Engineer: The target is a thioredoxin family protein from an unclassified Anaeromyxobacter, possibly just one domain of it, and the binder is a nanobody.

Target sequence: LPALGALAAAPAPTASGPALVELVSRSCPICRSMEPVVAEAERGCPGAHVRRRLVEEPEGAALARRHAVRGVPTFLVLDGAGRELRRLVGAQPVDALTDALQLATGRICDARPVKGREPARGG

Starting nanobody: QVQLVESGGGLVQAGGSLRLSCAASGFTFRDYNTHWYRQAPGKEREWVAAIARSGGITHYADSVKGRFTISRDNAKNTVYLQMNSLKPEDTAVYYCNVNVRVGPGRRESYWGQGTQVTVSA

This is the structural model for those sequences.
Amino acid sequence: LPALGALAAAPAPTASGPALVELVSRSCPICRSMEPVVAEAERGCPGAHVRRRLVEEPEGAALARRHAVRGVPTFLVLDGAGRELRRLVGAQPVDALTDALQLATGRICDARPVKGREPARGG
Amino acid sequence: QVQLVESGGGLVQAGGSLRLSCAASGFTFRDYNTHWYRQAPGKEREWVAAIARSGGITHYADSVKGRFTISRDNAKNTVYLQMNSLKPEDTAVYYCNVNVRVGPGRRESYWGQGTQVTVSA
């Protein structure tokens, strides 16, 4: 018997630090309309991204329960301990998502580094 | 029309302090992050500091960290740069900058005229 077992584990989570999480559902037209807005916010904040979690799946359901999320889309800014720093409910403009990404990452997204030198990150 | 006007520059001896101001008009200042840049003669413009629109997040270039402090007053549409422990290497024209949204997915950079800071040995 080949050694097949349950060795195909999901990739380990890479970052447990501060995050911007979007809770969505499979049947959510507003959530779908937010996809291009989220993409624009991410383009304006290189290296940062919004983590999408479906409330129908175990991790999304657990987050929705823990944070008492009652509707989708809901954006949660979480610190490194998973504590909620800010919540945005429903459709959001790109500037609100950019603010949330800055809060989650501690960065100023549109700071322009000089050639050969990056701005220092906070801390 | 967007305007940014820097002030507060001057001649100061090494070790001294200056406070720069940048007055903004023609746009909703509180909606935008604000930055300070500087340009010494014969050198490229370099980023110095940034502050988020809320005032809650700041960043600094390594060369000024611990000596310079950026702050803002959204009620006065003004961003500040407090410069302490000045060195001759800080001699430059200082500019404030904002990147204003002018359409979906489009931003334009606006700059003030600059204010000269000269630090003598």
């Amino acid at each position: 018997l080949p050694a097949l077992g349950a060795l195909a584990a999901a990739p380990a989570p890479t970052a447990s630090g501060p995050a911007l999480v979007e809770l969505v559902s499979r049947s959510c037209p507003i959530c779908r309309s937010m996809e291009p807005v989220v993409a624009e916010a991410e383009r304006g904040c290189p290296g940062a991204h919004v983590r999408r979690r479906l409330v129908e799946e175990p991790e999304g359901a657990a987050l929705a329960r823990r944070h008492a999320v009652r509707g989708v889309p809901t954006f949660l800014v979480l610190d490194g301990a998973g504590r909620e720093l800010r919540r945005l409910v429903g459709a959001q403009p790109v500037d609100a998502l950019t603010d949330a990404l800055q809060l989650a990452t501690g960065r100023i997204c549109d700071a322009r580094p000089v050639k050969g030198r990056e701005p220092a990150r906070g801390g | 029309q967007v305007q940014l006007v820097e002030s507060g520059g001057g001649l100061v001896q090494a070790g001294g302090s200056l406070r720069l101001s940048c007055a903004a008009s023609g746009f909703t200042f509180r909606d935008y992050n604000t930055h300070w840049y500087r340009q010494a003669p014969g050198k490229e413009r370099e980023w110095v500091a940034a502050i988020a629109r809320s005032g809650g997040i700041t960043h600094y270039a390594d060369s000024v960290k611990g000596r310079f402090t950026i702050s803002r007053d959204n009620a006065k549409n003004t961003v500040y740069l407090q410069m302490n422990s000045l060195k001759p290497e800080d001699t430059a024209v200082y500019y404030c900058n904002v990147n204003v949204r002018v359409g979906p997915g489009r931003r334009e950079s606006y700059w003030g005229q600059g204010t000269q800071v000269t630090v003598s040995a």

Where does it sit?

Analyst: Against a helix carrying the target's Asp99 and Gln102, and the following loop with Ile108 and Asp110. The binder's Asn33, His35 and Asn99 hydrogen-bond to Asp110, while its Ala50 and Ile57 lie against Ile108. Numbering is sequential along each chain, not an antibody scheme. Every structure and outcome here is a prediction, with no measured affinity behind it.

Engineer: Each step builds on the best design so far. What does H59L/R101N do?

Analyst: Predicted binding is weaker. The binder's His59 in CDR2 only grazes the target's Gly106 and Ile108, and its Arg101 in CDR3 grazes Val94. The variant has no reliable placement, and such light contacts don't explain the loss or single out either mutation.

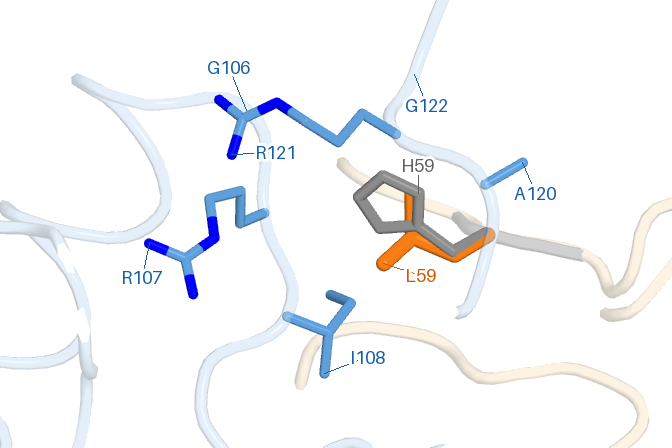
H59L overlaid on the earlier pose near the target's Gly106 and Ile108, with the old side chain gray, the new one orange and target residues blue. In every panel, a dashed line is a polar contact in that particular model; only those that persist from model to model count as bonds in the text.

Engineer: And G105Y, in CDR3?

Analyst: It is predicted to be deleterious. The binder's Gly105 makes a backbone hydrogen bond to the target's Glu40, and with tyrosine the model finds no convincing pose. The loop may need glycine's flexibility or small size to get that close.

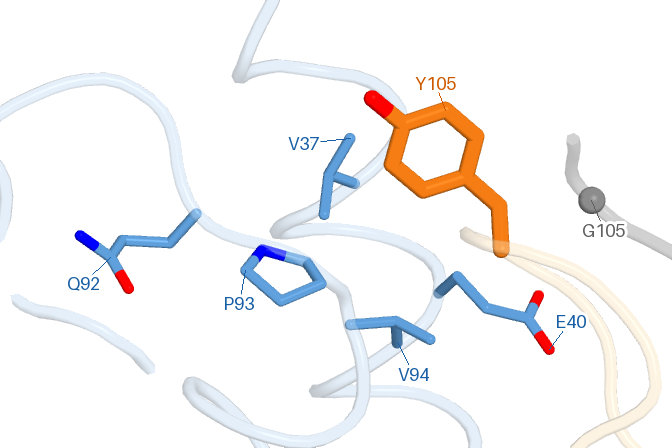
G105Y with the target's Val37, Glu40 and Val94.

Engineer: What about I57P, in CDR2?

Analyst: That scores below the starting design. The binder's Ile57 rests against the target's Gln102 and Ile108, whereas the proline variant's placement is uncertain. Proline restricts the backbone and lacks an amide hydrogen, so it may distort the loop.

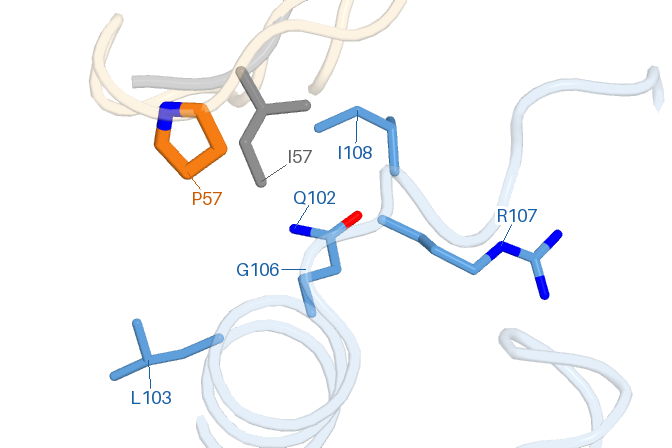
I57P with the target's Gln102 and Ile108.

Engineer: How does S54R/I57V fare?

Analyst: Predicted binding is much stronger, making this the best design so far. In the binder's CDR2, Ser54 has no lasting contact, but Arg54 forms a salt bridge with the target's Asp99. Val57 keeps isoleucine's partners and adds the target's Leu103 and Gly106. The binder's Arg101 also gains a salt bridge to Asp95. Charge pairing and a snugger fit may both help, though neither mutation can claim the credit alone.

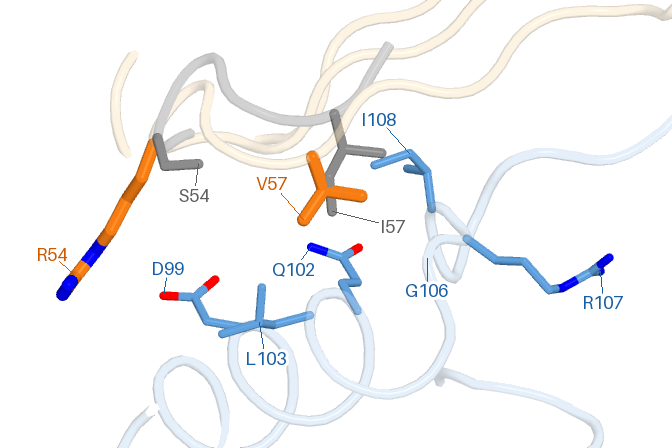
S54R/I57V with the target's Asp99, Gln102, Leu103, Gly106 and Ile108.

Engineer: With those carried forward, what does R53K/R54S do?

Analyst: It scores far below the best design so far. The binder's Arg53 bridges to the target's Asp95 and Asp99, and its Arg54 to Asp99; the variant cannot be placed with confidence. Lysine stays positive but has a different hydrogen-bonding geometry, and serine is short and uncharged. Either change could matter.

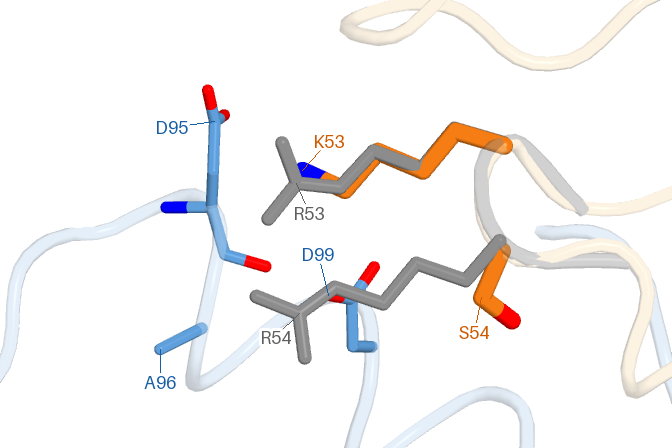
R53K/R54S overlaid on the earlier pose beside the target's Asp95 and Asp99.

Engineer: And I51T, also in CDR2?

Analyst: It is predicted to be neutral and isn't kept. Either side chain merely brushes the target's Ile108. The binder's Arg54 loses its salt bridge to Asp99, which suggests that this bridge is not essential.

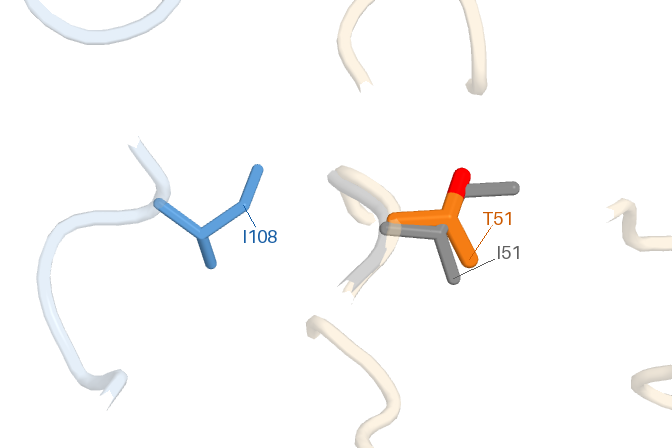
I51T with the target's Ile108.

Engineer: What about its neighbor, A52V?

Analyst: By the model, that variant is much less likely to bind. The binder's Ala52 lightly touches the target's Gln102 and Ile108. Valine presses against both, but the binder's Val57 loses contact with Gln102. The added bulk may wedge apart surfaces that already fit.

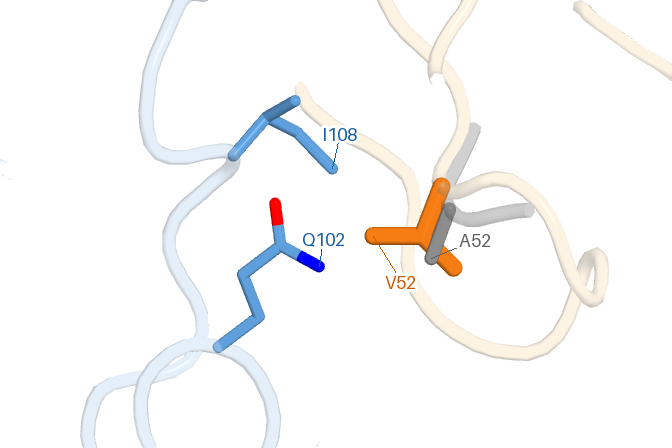
A52V with the target's Gln102 and Ile108.

Engineer: What happens with Y110R, in CDR3?

Analyst: Predicted binding is about the same, so tyrosine stays. The binder's Tyr110 has no consistent partner, and arginine only skims the target's Arg117, although the pose shifts. This position seems peripheral.

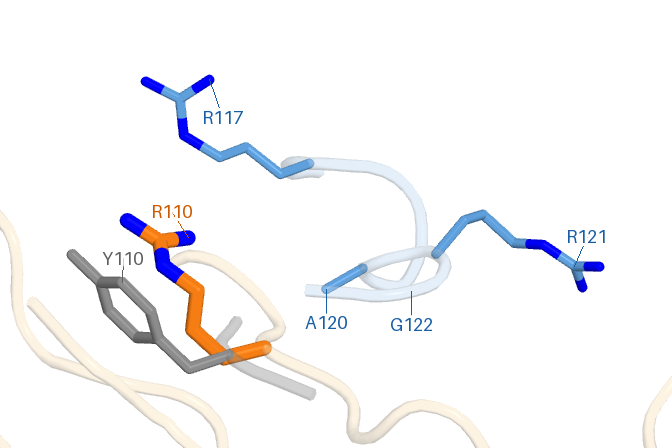
Y110R with the target's Arg117, Ala120 and Arg121.

Engineer: And R53Y/R54K?

Analyst: The pair is predicted to destabilize the complex greatly. It replaces the binder arginines that pair with the target's Asp95 and Asp99, and no dependable pose emerges. A bulky, uncharged ring may fit poorly against these acids, but lysine's share in the loss can't be separated.

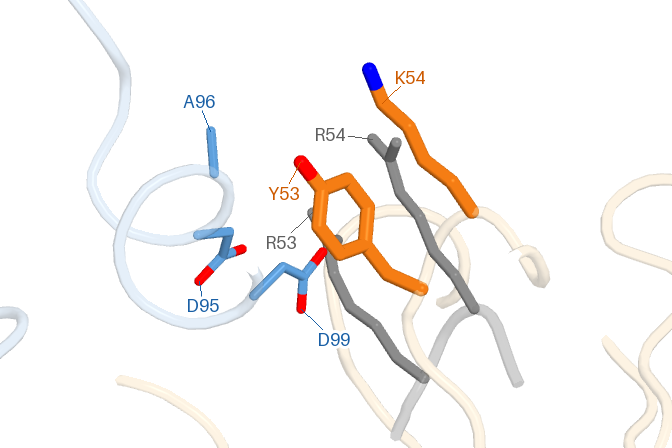
R53Y/R54K with the target's Asp95, Ala96 and Asp99.

Engineer: What does R53E do on its own?

Analyst: Predicted binding is far weaker. Where the binder's Arg53 forms salt bridges with the target's Asp95 and Asp99, glutamate brings a like charge. Repulsion is a plausible cause, though the model offers no trustworthy structure to confirm it.

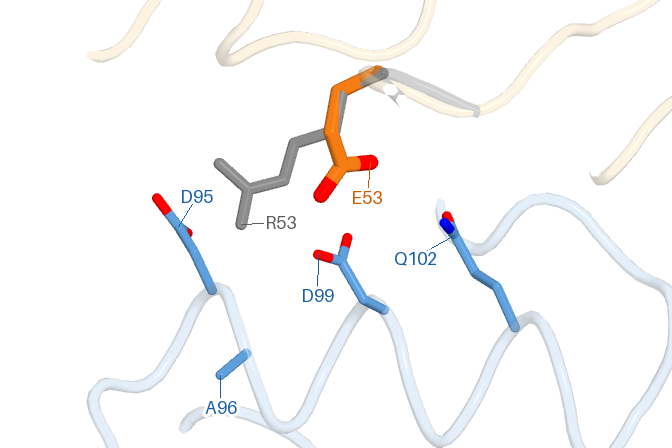
R53E overlaid on the earlier pose near the target's Asp95 and Asp99.

Engineer: How about N99A, in CDR3?

Analyst: It is predicted to be strongly deleterious. The binder's Asn99 hydrogen-bonds to the target's Asp110, which alanine hardly reaches. The binder's Asn33 gains close contact with Asp110, apparently without compensating. An enclosed carboxylate generally needs hydrogen-bond donors, and a methyl group supplies none.

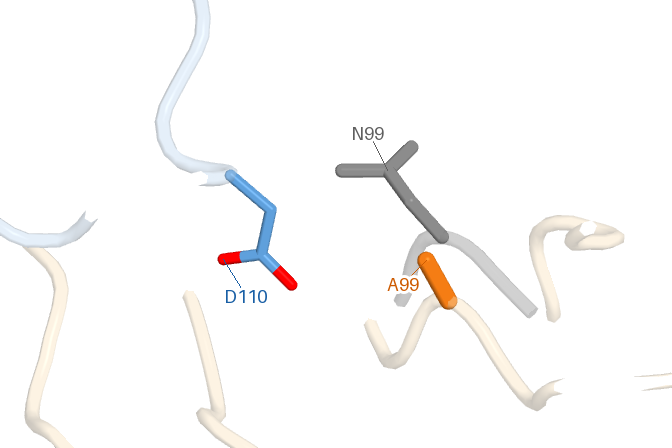
N99A with the target's Asp110.

Engineer: And N33Q, in CDR1?

Analyst: That scores well below the best design so far, a large loss. The binder's Asn33 hydrogen-bonds to the target's Gln102 and Asp110 while lying against Ile108. With glutamine the binding arrangement is unresolved. The amide is the same but sits a carbon farther out, so reach probably matters here.

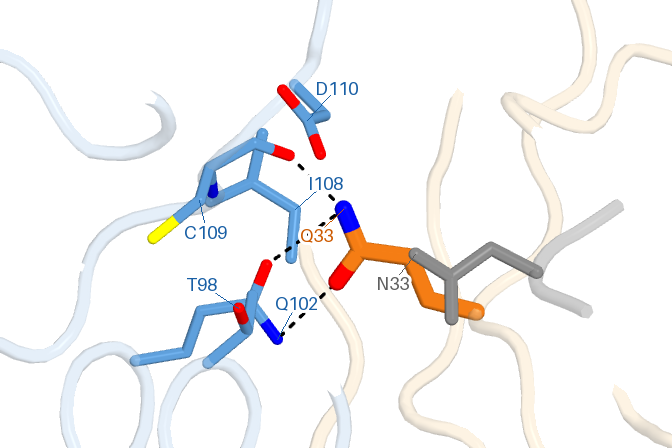
N33Q with the target's Gln102, Ile108 and Asp110.

Engineer: What does R53G do?

Analyst: It is predicted to stabilize the complex and becomes the best design so far. The binder gives up Arg53's salt bridges, and Gly53 hydrogen-bonds to the target's Asp99 through its backbone instead. The pose shifts: the binder's Tyr32 now touches and hydrogen-bonds to Asp95, and its Asn33 settles against Asp110. Its Arg54 and Arg101 lose their bridges to the target's Asp99 and Asp95, and its Val57 leaves Leu103.

So position 53 doesn't require a positive charge. Glycine probably allows a close backbone approach that lysine, tyrosine and glutamate would obstruct, while lacking arginine's particular pairing.

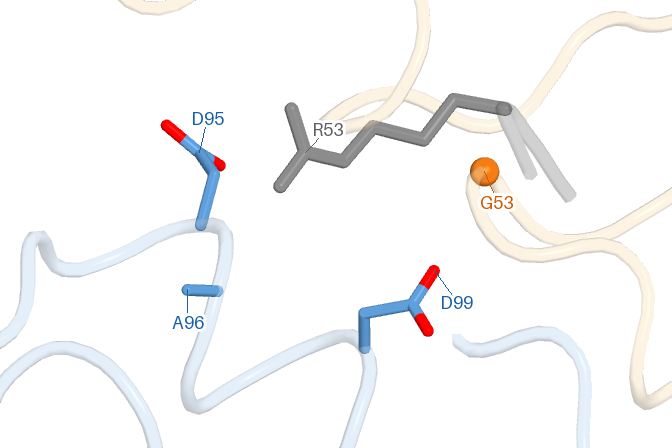
R53G with the target's Asp95, Ala96 and Asp99.

Engineer: With Gly53 in place, what about R101F?

Analyst: Predicted binding is weaker. The binder's Arg101 now forms a salt bridge with the target's Glu40 and lies against Val94. Phenylalanine only leans on Glu40, so the cost likely comes from offering that acid a nonpolar ring in place of a countercharge.

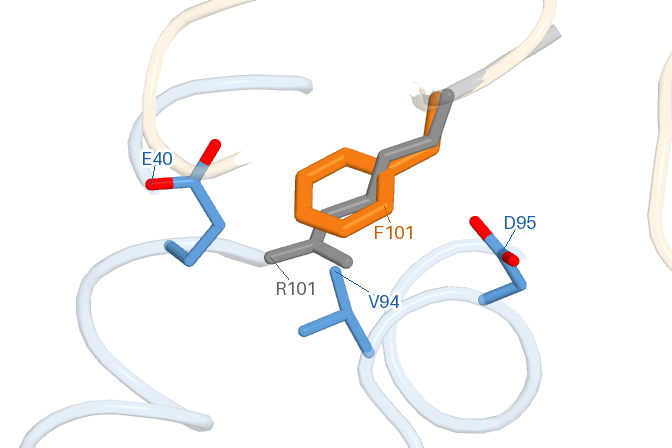
R101F with the target's Glu40, Val94 and Asp95.

Engineer: And Y32L, in CDR1?

Analyst: It scores above the best design so far and takes its place. Leucine keeps the binder's contact with the target's Asp95 but drops tyrosine's hydrogen bond, and the binder's His35 loses touch with Ala111. These contacts don't explain the gain, though the hydrogen bond appears dispensable.

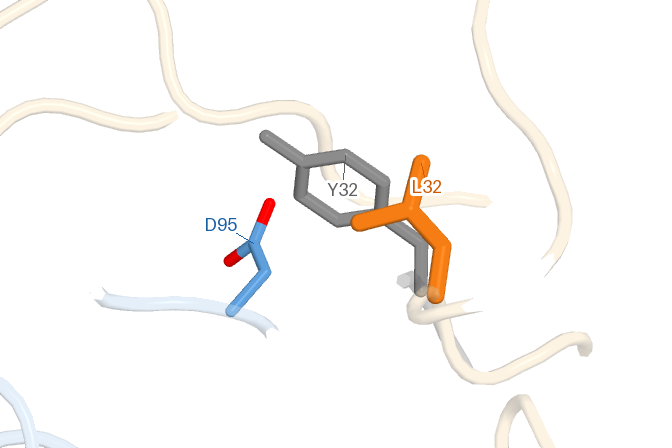
Y32L with the target's Asp95.

Engineer: Keeping Leu32, what does Y110N do?

Analyst: The mutation is predicted to be neutral and isn't adopted. The binder's Tyr110 now rests on the target's terminal Gly122 and Gly123, while asparagine just grazes Arg121. As with arginine here, changing contacts with this probably mobile tail seems to matter little.

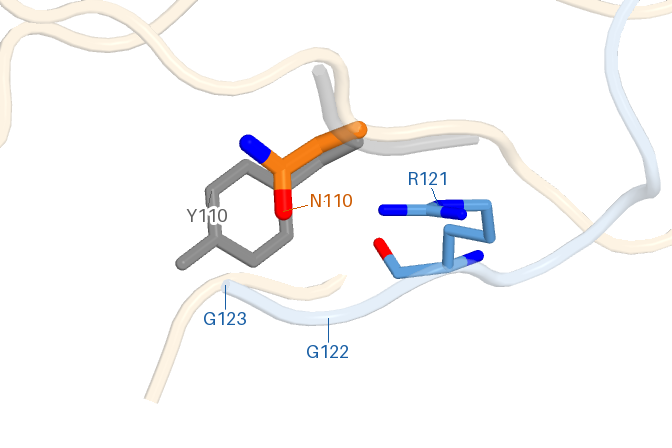
Y110N with the target's Arg121, Gly122 and Gly123.

Engineer: And N33G?

Analyst: The model makes it far less likely to bind. Glycine keeps none of Asn33's contacts with the target's Gln102, Ile108 and Asp110, and the pose moves. The binder's His35 loses its hydrogen bond to Asp110, while its Val57 and His59 come away from the target's Arg107 and Ile108, respectively. Together with the glutamine result, this suggests that asparagine has the length and polarity to anchor the surrounding interface.

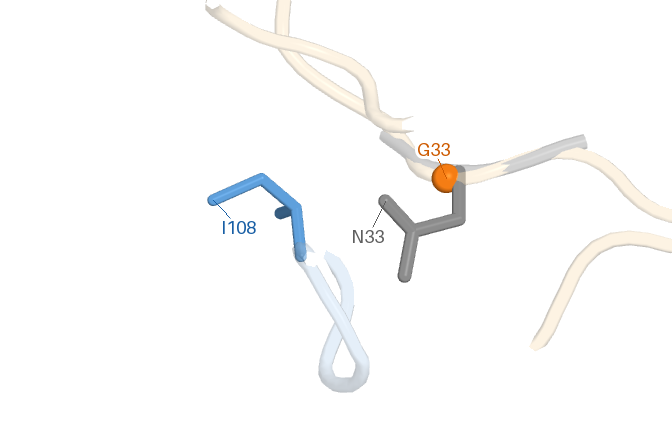
N33G near the target's Ile108, with the old binder overlaid on the new pose.

Engineer: Which design comes out best overall?

Analyst: The one carrying Y32L/R53G/S54R/I57V. Its predicted binding is much stronger than the starting design's, and its interface is modelled with confidence.

Final nanobody: QVQLVESGGGLVQAGGSLRLSCAASGFTFRDLNTHWYRQAPGKEREWVAAIAGRGGVTHYADSVKGRFTISRDNAKNTVYLQMNSLKPEDTAVYYCNVNVRVGPGRRESYWGQGTQVTVSA

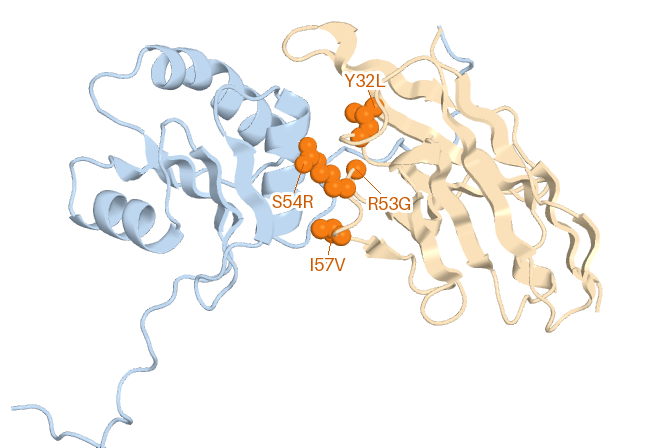
The whole final complex, with the target pale blue, the binder pale orange and side chains that differ from the start as orange spheres.

Engineer: So what does this target want from a binder?

Analyst: The predictions favor hydrogen-bond donors around the target's Asp110: asparagine at binder positions 33 and 99, alongside His35, which no step varies. Around the target's Ile108 they favor compact nonpolar residues, with alanine at binder position 52 and valine at 57, though valine arrives together with Arg54.

Along the target's acidic helix, they favor leucine at binder position 32 and glycine at 53, whose backbone meets Asp99, as does that of the binder's Arg54. In the final model the binder's Arg107 pairs with Asp95, though it goes untested. The target's Glu40 suits arginine at binder position 101 and glycine at 105. Binder positions 51 and 110 tolerate the changes tried.

On the binder, the predictions argue against lengthening or removing the side chain at 33, losing the donor at 99, added bulk at 52 or 105, proline at 57, an acid at 53 and a nonpolar ring at 101. Close fit appears to matter more here than accumulating salt bridges.